# Substitutions in a minibinder against a Vibrio Zf-HC2 domain-containing protein

Target sequence: MMNCKQATRLLSEKQDRPLTTKEKITLHMHTAMCKACRRFGQQMVQIRMMSKSYLAPTEDRKQNKK

Starting binder: PSLRELLERFLRKLEELARLIEEVAKKVKDPRDAFIVREYAEYVKNAREHFESMAKNGELASEHVYKQQMSDGNDMERVLELILEKAN

Folding the sequences together gives this model.
């Protein structure tokens, strides 16, 4: 069945390409049973959102520093 | 570079981030920044454990994974530097 190496690869590739239906189903089955891969996938998404938001040039950030 | 070499570079990046996180955590004042620092610390710890555990089983990730992880690590470093500047 899918192992942690394969799940980690799909979690990463999901960010750059759509997964096929079979890949989505297989990945979801793995993450339902493997806390490590589930946590890693969730944290990777969260970390990217936080970093991207913080680094984005917005008028709100510049005005808040005045 | 080999997959093993890419892993070692990523683990060194995580170590560098951990040290920067500790420095920033001592000085952070803004609660929203403090939350980010805590989440970064948890991610760094869990990512190190995840990739080290896979490597013990001979399961090295792919070049794509390491490239993305290094890019994310560089962004985290920039955020941490900005938070530190604000706290100084």
């Amino acid at each position: 069945m899918m192992n942690c190496k394969q799940a980690t690869r799909l979690l990463s590739e999901k960010q750059d390409r759509p997964l096929t239906t079979k890949e989505k189903i297989t990945l979801h089955m793995h993450t339902a049973m493997c806390k490590a891969c589930r946590r890693f996938g969730q944290q990777m998404v969260q970390i990217r959102m936080m970093s991207k938001s913080y680094l984005a040039p917005t008028e709100d950030r510049k005005q808040n520093k005045k | 570079p080999s997959l093993r070499e890419l892993l070692e570079r990523f683990l060194r990046k995580l170590e560098e981030l951990a040290r920067l996180i500790e420095e920033v955590a001592k000085k952070v004042k803004d609660p929203r920044d403090a939350f980010i620092v805590r989440e970064y610390a948890e991610y760094v710890k869990n990512a190190r454990e995840h990739f080290e555990s896979m490597a013990k089983n001979g399961e090295l990730a792919s070049e794509h994974v390491y490239k993305q992880q290094m890019s994310d690590g560089n962004d985290m470093e920039r955020v941490l530097e900005l938070i530190l500047e604000k706290a100084n």

All structures and effects on binding described here were computed by a predictive model, not measured.

## Step 1: A to S at position 25, E to H at 39, N to D at 46

This variant was predicted to bind about as well as the starting design, which remained the template. On binder helix 2, D46 added a salt bridge to target R39, while H39 packed against target Q46 in place of a hydrogen bond. Gains and losses may have cancelled. Position 25, on helix 1, made no lasting contact.

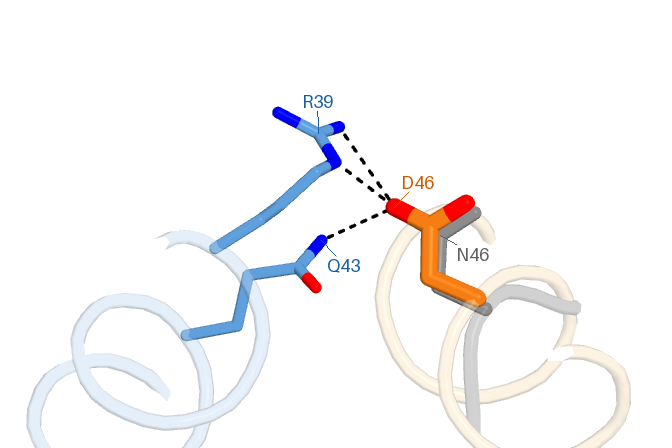
N to D at position 46 beside target R39 and Q43, with the old side chain gray, the new one orange and target residues blue. Only one of the repeated predictions is pictured each time, with dashes for its possible hydrogen bonds; the text counts only contacts that most of the models share.

## Step 2: E to T at position 39, N to W at 46, Q to R at 69

Predicted binding was worse, and the template was kept. The binder shifted: W46 left target Q43 for T8, F40 and M44, and T39 lost the hydrogen bond to target Q46. On helix 3, R69 traded packing on target F40 for a salt bridge with D16, but approached the positive R48, a possible source of repulsion.

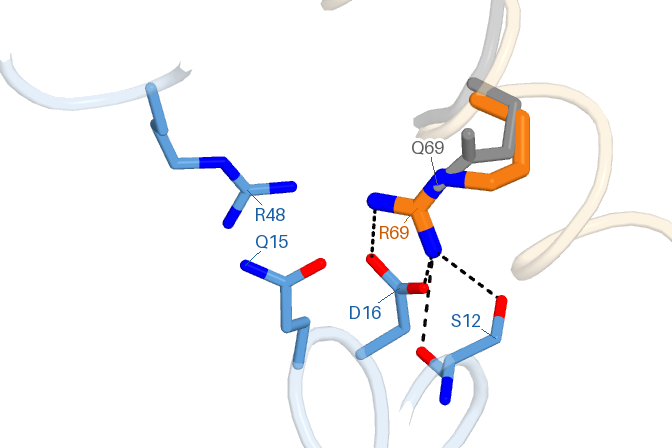
Q to R at position 69 with target S12, Q15, D16 and R48, the old binder overlaid on the new pose.

## Step 3: Y to K at position 40, D to E at 75, I to V at 83, K to Q at 86

The variant was predicted to bind worse and was dropped. K40 preserved the tyrosine's contacts with target I47 and S51, but E75 no longer packed on target L55. Q86 gained a hydrogen bond to target Y54 while binder D33 lost its hold there, suggesting a poorer fit around that ring.

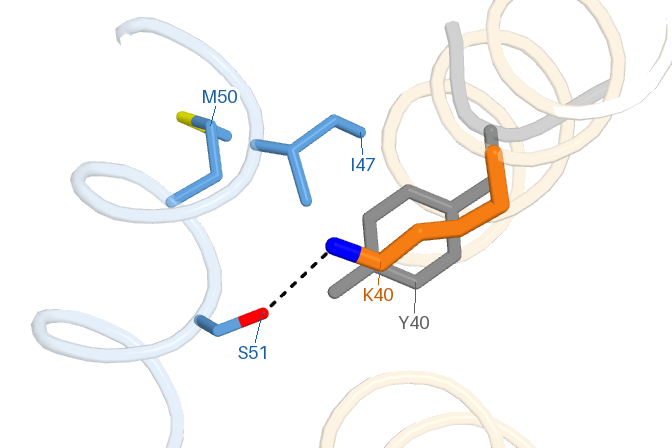
Y to K at position 40 with target I47, M50 and S51.

## Step 4: E to M at position 42, D to E at 75, R to L at 78, V to A at 79

Predicted binding was essentially unchanged, so the template stayed. The small A79 gave up most of valine's packing on target S51, Y54 and L55, perhaps offset by a new salt bridge from E75 to target K52. L78 still lay against target L55, and position 42 remained peripheral.

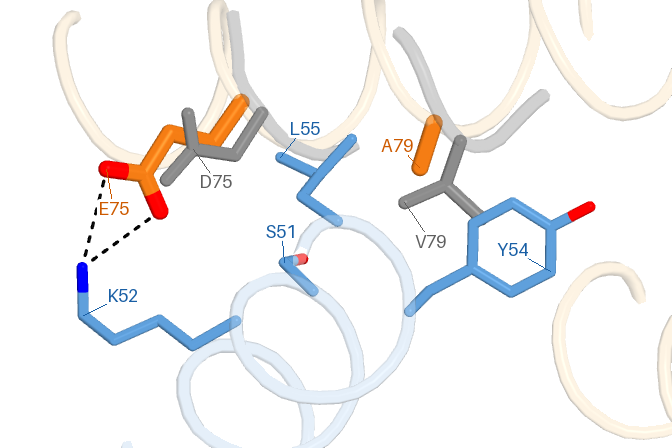
V to A at position 79 and D to E at 75 with target S51, K52, Y54 and L55.

## Step 5: D to V at position 72

This single substitution was predicted to bind better and became the template. On helix 3, D72 had formed a salt bridge with target R48; valine packed against that residue instead. Arginine has a long hydrocarbon stem, and covering it was probably worth more than pairing with its charge, since burying aspartate carries a desolvation cost.

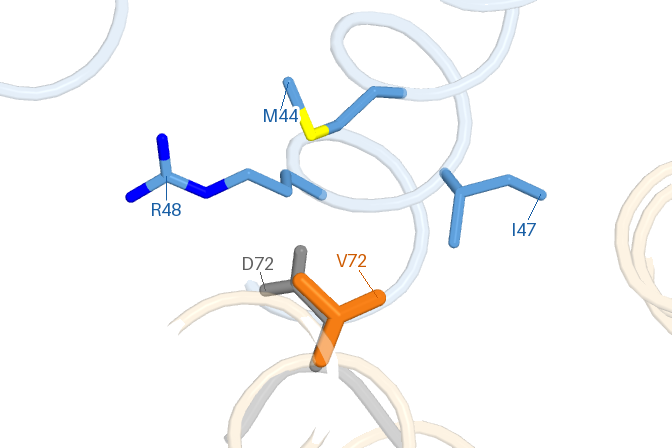
D to V at position 72 with target M44, I47 and R48.

## Step 6: F to P at position 35, M to L at 54, E to H at 59, M to N at 76

The combination was predicted to bind far worse and was discarded, with no reliable placement on the target. In the template, F35 and M76 covered target M50 and I47, while M54 and the loop residue E59 lay near the target's N-terminus. Proline may have distorted helix 2, and asparagine suits a hydrophobic patch poorly.

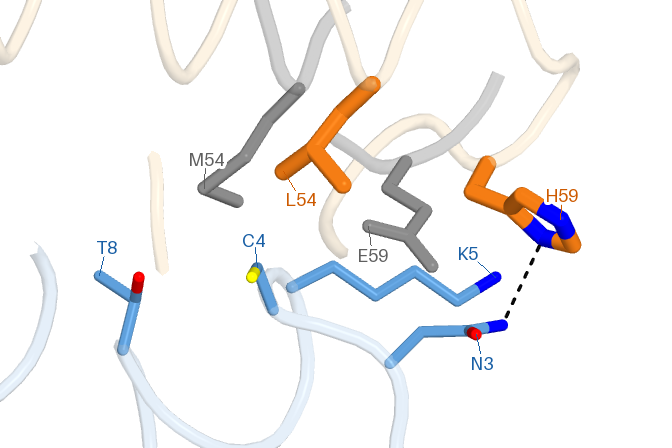
M to L at position 54 and E to H at 59 with target N3, C4, K5 and T8.

## Step 7: E to N at position 49, L to F at 60, D to P at 75, I to L at 83

Binding was predicted to be worse, and the template stood. P75 largely lost contact with target L55 and may have strained helix 3. Positions 49 and 60 were marginal, and L83 still met target Y54, but binder D33 lost its hydrogen bond to that ring.

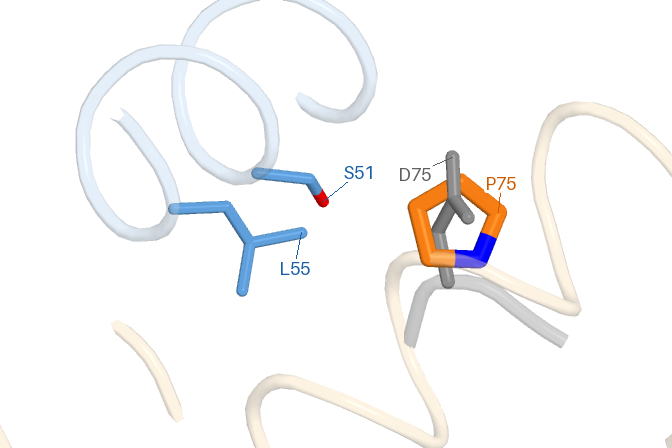
D to P at position 75 with target S51 and L55.

## Step 8: E to S at position 39, M to E at 54, Q to F at 68, L to E at 82

This variant, predicted to bind far worse, could not be positioned reliably and was rejected. Phenylalanine could not supply the hydrogen bonds from Q68 to target S12 and D16. Glutamates also replaced nonpolar side chains against target C4 and Y54. Any of these may have contributed.

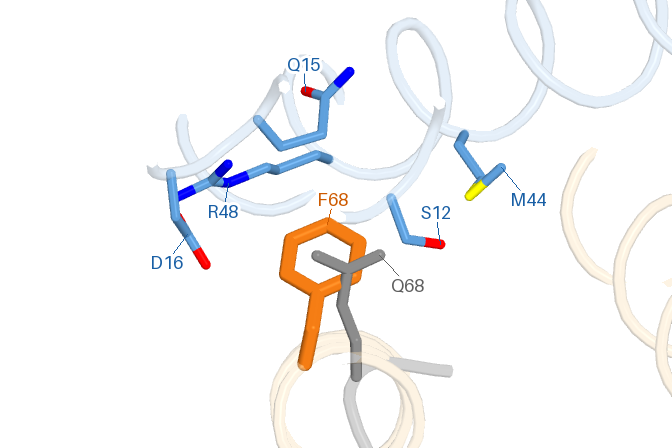
Q to F at position 68 with target S12, Q15, D16, M44 and R48.

## Step 9: D to E at position 33, E to M at 39, N to L at 46

The prediction was for worse binding, leaving the template in place. E33 retained the hydrogen bond to target Y54. M39 and L46 packed against the target but could not hydrogen-bond to its Q46 and Q43, and added packing on target F40 apparently did not compensate.

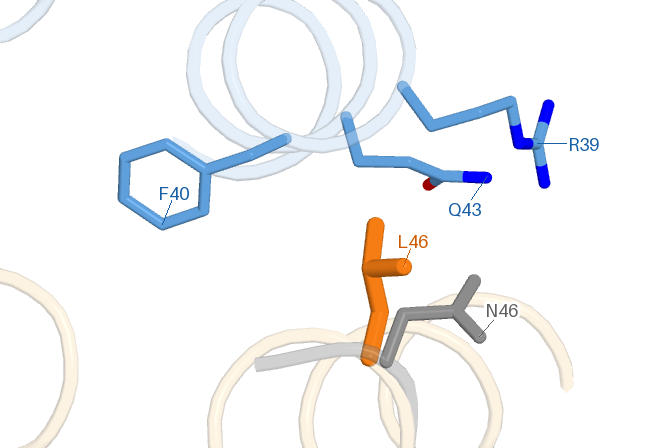
N to L at position 46 with target R39, F40 and Q43.

## Step 10: D to G at position 33, Q to Y at 69, M to K at 76

Predicted binding was far worse, no dependable complex emerged, and the variant was dropped. Glycine removed a hydrogen-bonding partner of target Y54. Tyrosine may have crowded target F40, and lysine put a charge where methionine had covered target I47.

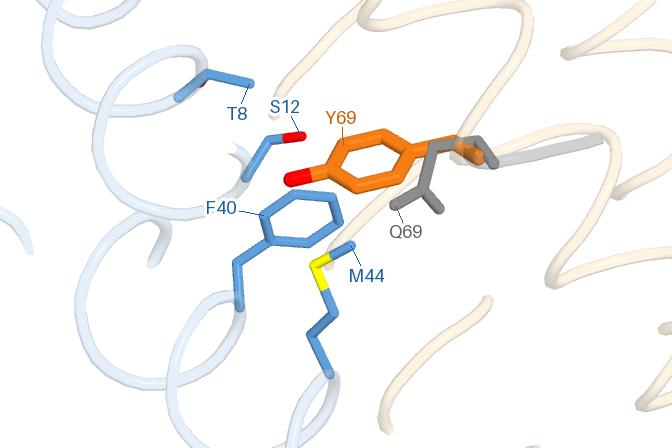
Q to Y at position 69 with target T8, S12, F40 and M44.

## Step 11: E to A at position 59, V to I at 65, L to A at 82

These substitutions were predicted to bind far worse and were not kept. A59 still touched target K5, but I65 lost target T8 and A82 only grazed target Y54. Binder M54 and H64 also lost packing, suggesting that both ends of the interface loosened.

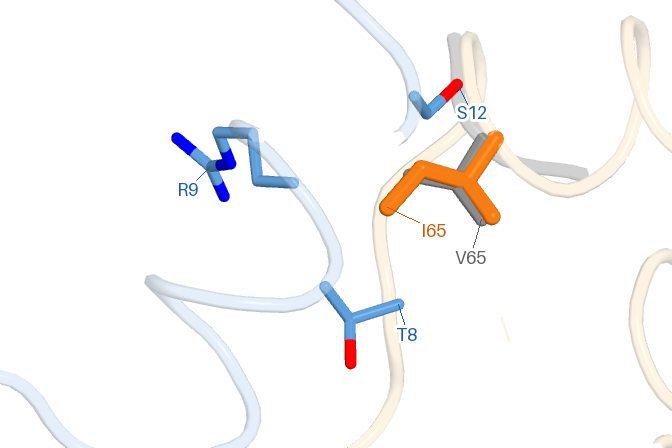
V to I at position 65 with target T8, R9 and S12.

## Step 12: E to K at position 39, N to D at 46, H to F at 64

The variant was predicted to bind better and became the template. K39 lay along target Q46 and M50, D46 kept the hydrogen bond to target Q43, and F64, on helix 3, covered target S12 and E13. With hydrogen bonds to target Q46 and D16 lost, the contacts did not readily explain the gain.

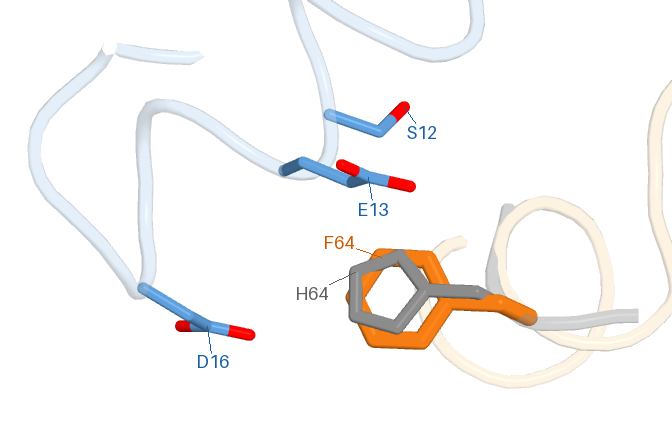
H to F at position 64 with target S12, E13 and D16.

## Step 13: D to L at position 33, L to W at 60, D to V at 75

Far worse binding was predicted, so the template was retained. L33 packed on target Y54 without a hydrogen bond, V75 scarcely reached target L55, and W60 remained peripheral. These modest changes only partly accounted for so large a drop.

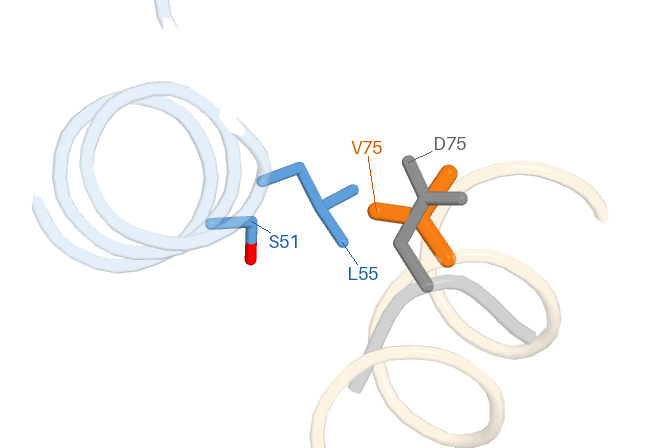
D to V at position 75 with target S51 and L55.

## Step 14: I to L at position 36, E to M at 59, F to Y at 64, R to E at 78

This set was predicted to bind better and was carried forward. The Y64 hydroxyl restored a hydrogen bond to target D16 while the ring kept its packing. In the loop, M59 extended contact from target K5 to N3 and C4. Either could have helped, whereas L36 and E78 kept their predecessors' partners.

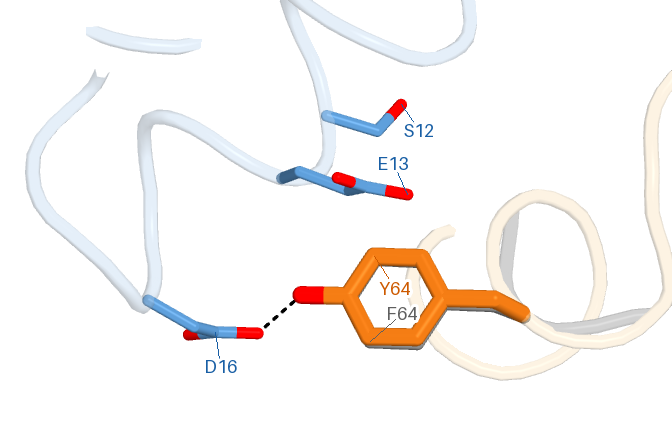
F to Y at position 64 with target S12, E13 and D16.

## Step 15: E to R at position 49, F to V at 51, E to D at 78, I to V at 83

The variant was predicted to bind far worse and was set aside. On helix 2, V51 no longer reached target T8 and F40, and neighboring H50 lost its hydrogen bond to T8. Removing the ring was a plausible cause, since R49 made no lasting contact and D78 and V83 kept theirs.

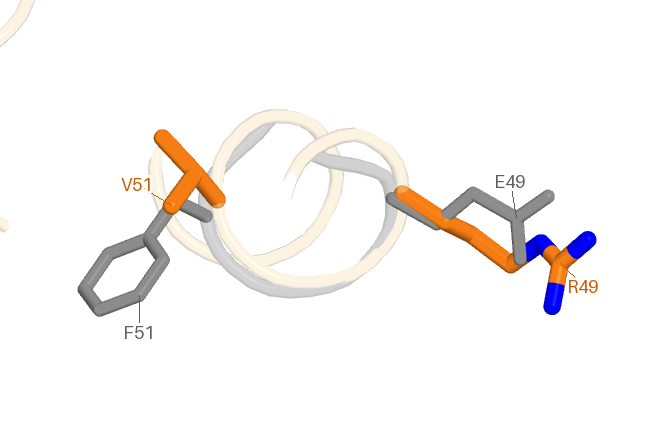
F to V at position 51 and E to R at 49, the old binder overlaid on the new pose, with no target residue near enough to draw.

## Step 16: E to H at position 42, Y to A at 64, Q to N at 68

Predicted binding became far worse, and the template was unchanged. A64 lost its target contacts, and the shorter N68 no longer hydrogen-bonded to target S12 or D16. Side-chain reach probably mattered here, as position 42 stayed marginal.

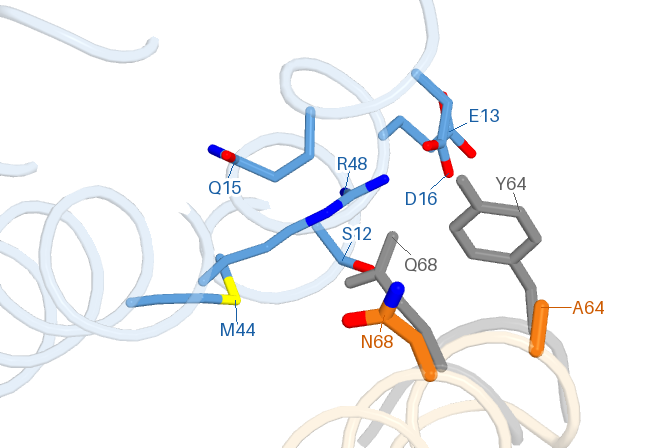
Q to N at position 68 and Y to A at 64 with target S12, E13, Q15, D16, M44 and R48.

## Step 17: K to S at position 39, Y to I at 43, Q to Y at 69

The variant was predicted to bind far worse, lacked a reliable pose and was rejected. Smaller residues replaced K39, which had covered target Q46 and M50, and Y43, which had spanned target Q43, M44 and I47. Y69 may again have crowded target F40, although it was never tested alone.

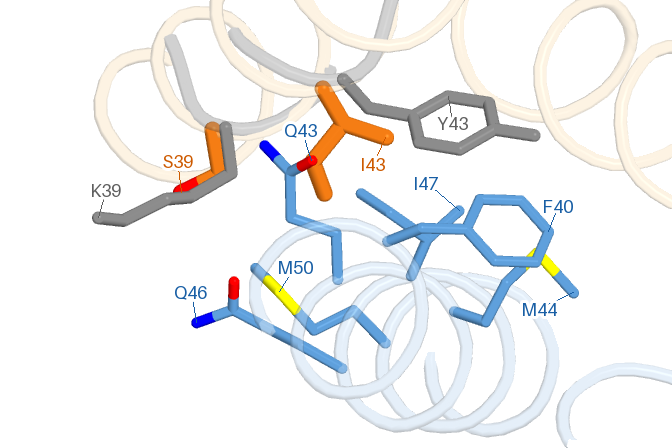
Y to I at position 43 and K to S at 39 with target F40, Q43, M44, Q46, I47 and M50, the variant overlaid on the earlier pose.

## Final design and target preferences

The best design came from step 14 and included the substitutions of steps 5 and 12. It was predicted to bind far better than the start, with a confidently modelled interface.

Final binder: PSLRELLERFLRKLEELARLIEEVAKKVKDPRDAFLVRKYAEYVKDAREHFESMAKNGMLASEYVYKQQMSVGNDMEEVLELILEKAN

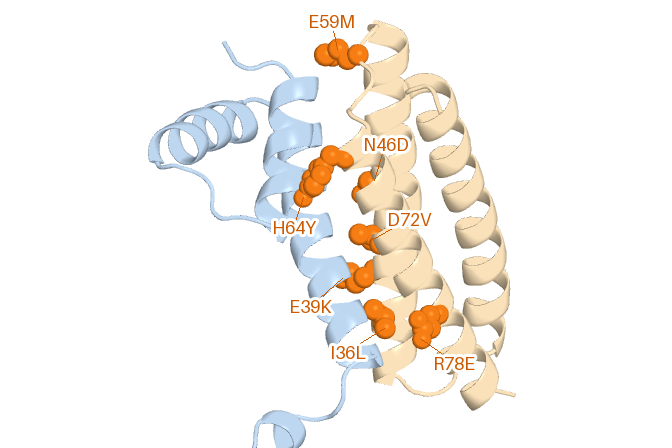
The final complex, with the target pale blue, the binder pale orange and side chains differing from the start as orange spheres.

The predictions favored broad packing by binder helices 2 and 3: aromatic Y40, Y43 and F51 against the target's F40, M44 and I47, with nonpolar F35, L36, M76 and L82 along its I47, M50 and Y54. Methionines at binder positions 54 and 59 covered the region around target C4. Valine rather than aspartate at position 72, against target R48, was the only preference isolated by a single substitution.

The favored designs also kept hydrogen bonds from binder D33 to target Y54, D46 to target Q43, H50 to target T8, and Y64 and Q68 to target D16, with Q68 also bonding to the S12 backbone. In the final model, D46 paired with target R39.

Although tested only in combinations, the predictions argued against helical prolines, smaller residues at positions 43, 51, 64 and 68, larger ones at 69, nonpolar ones at 33 and 46, and charges at 54, 76 and 82.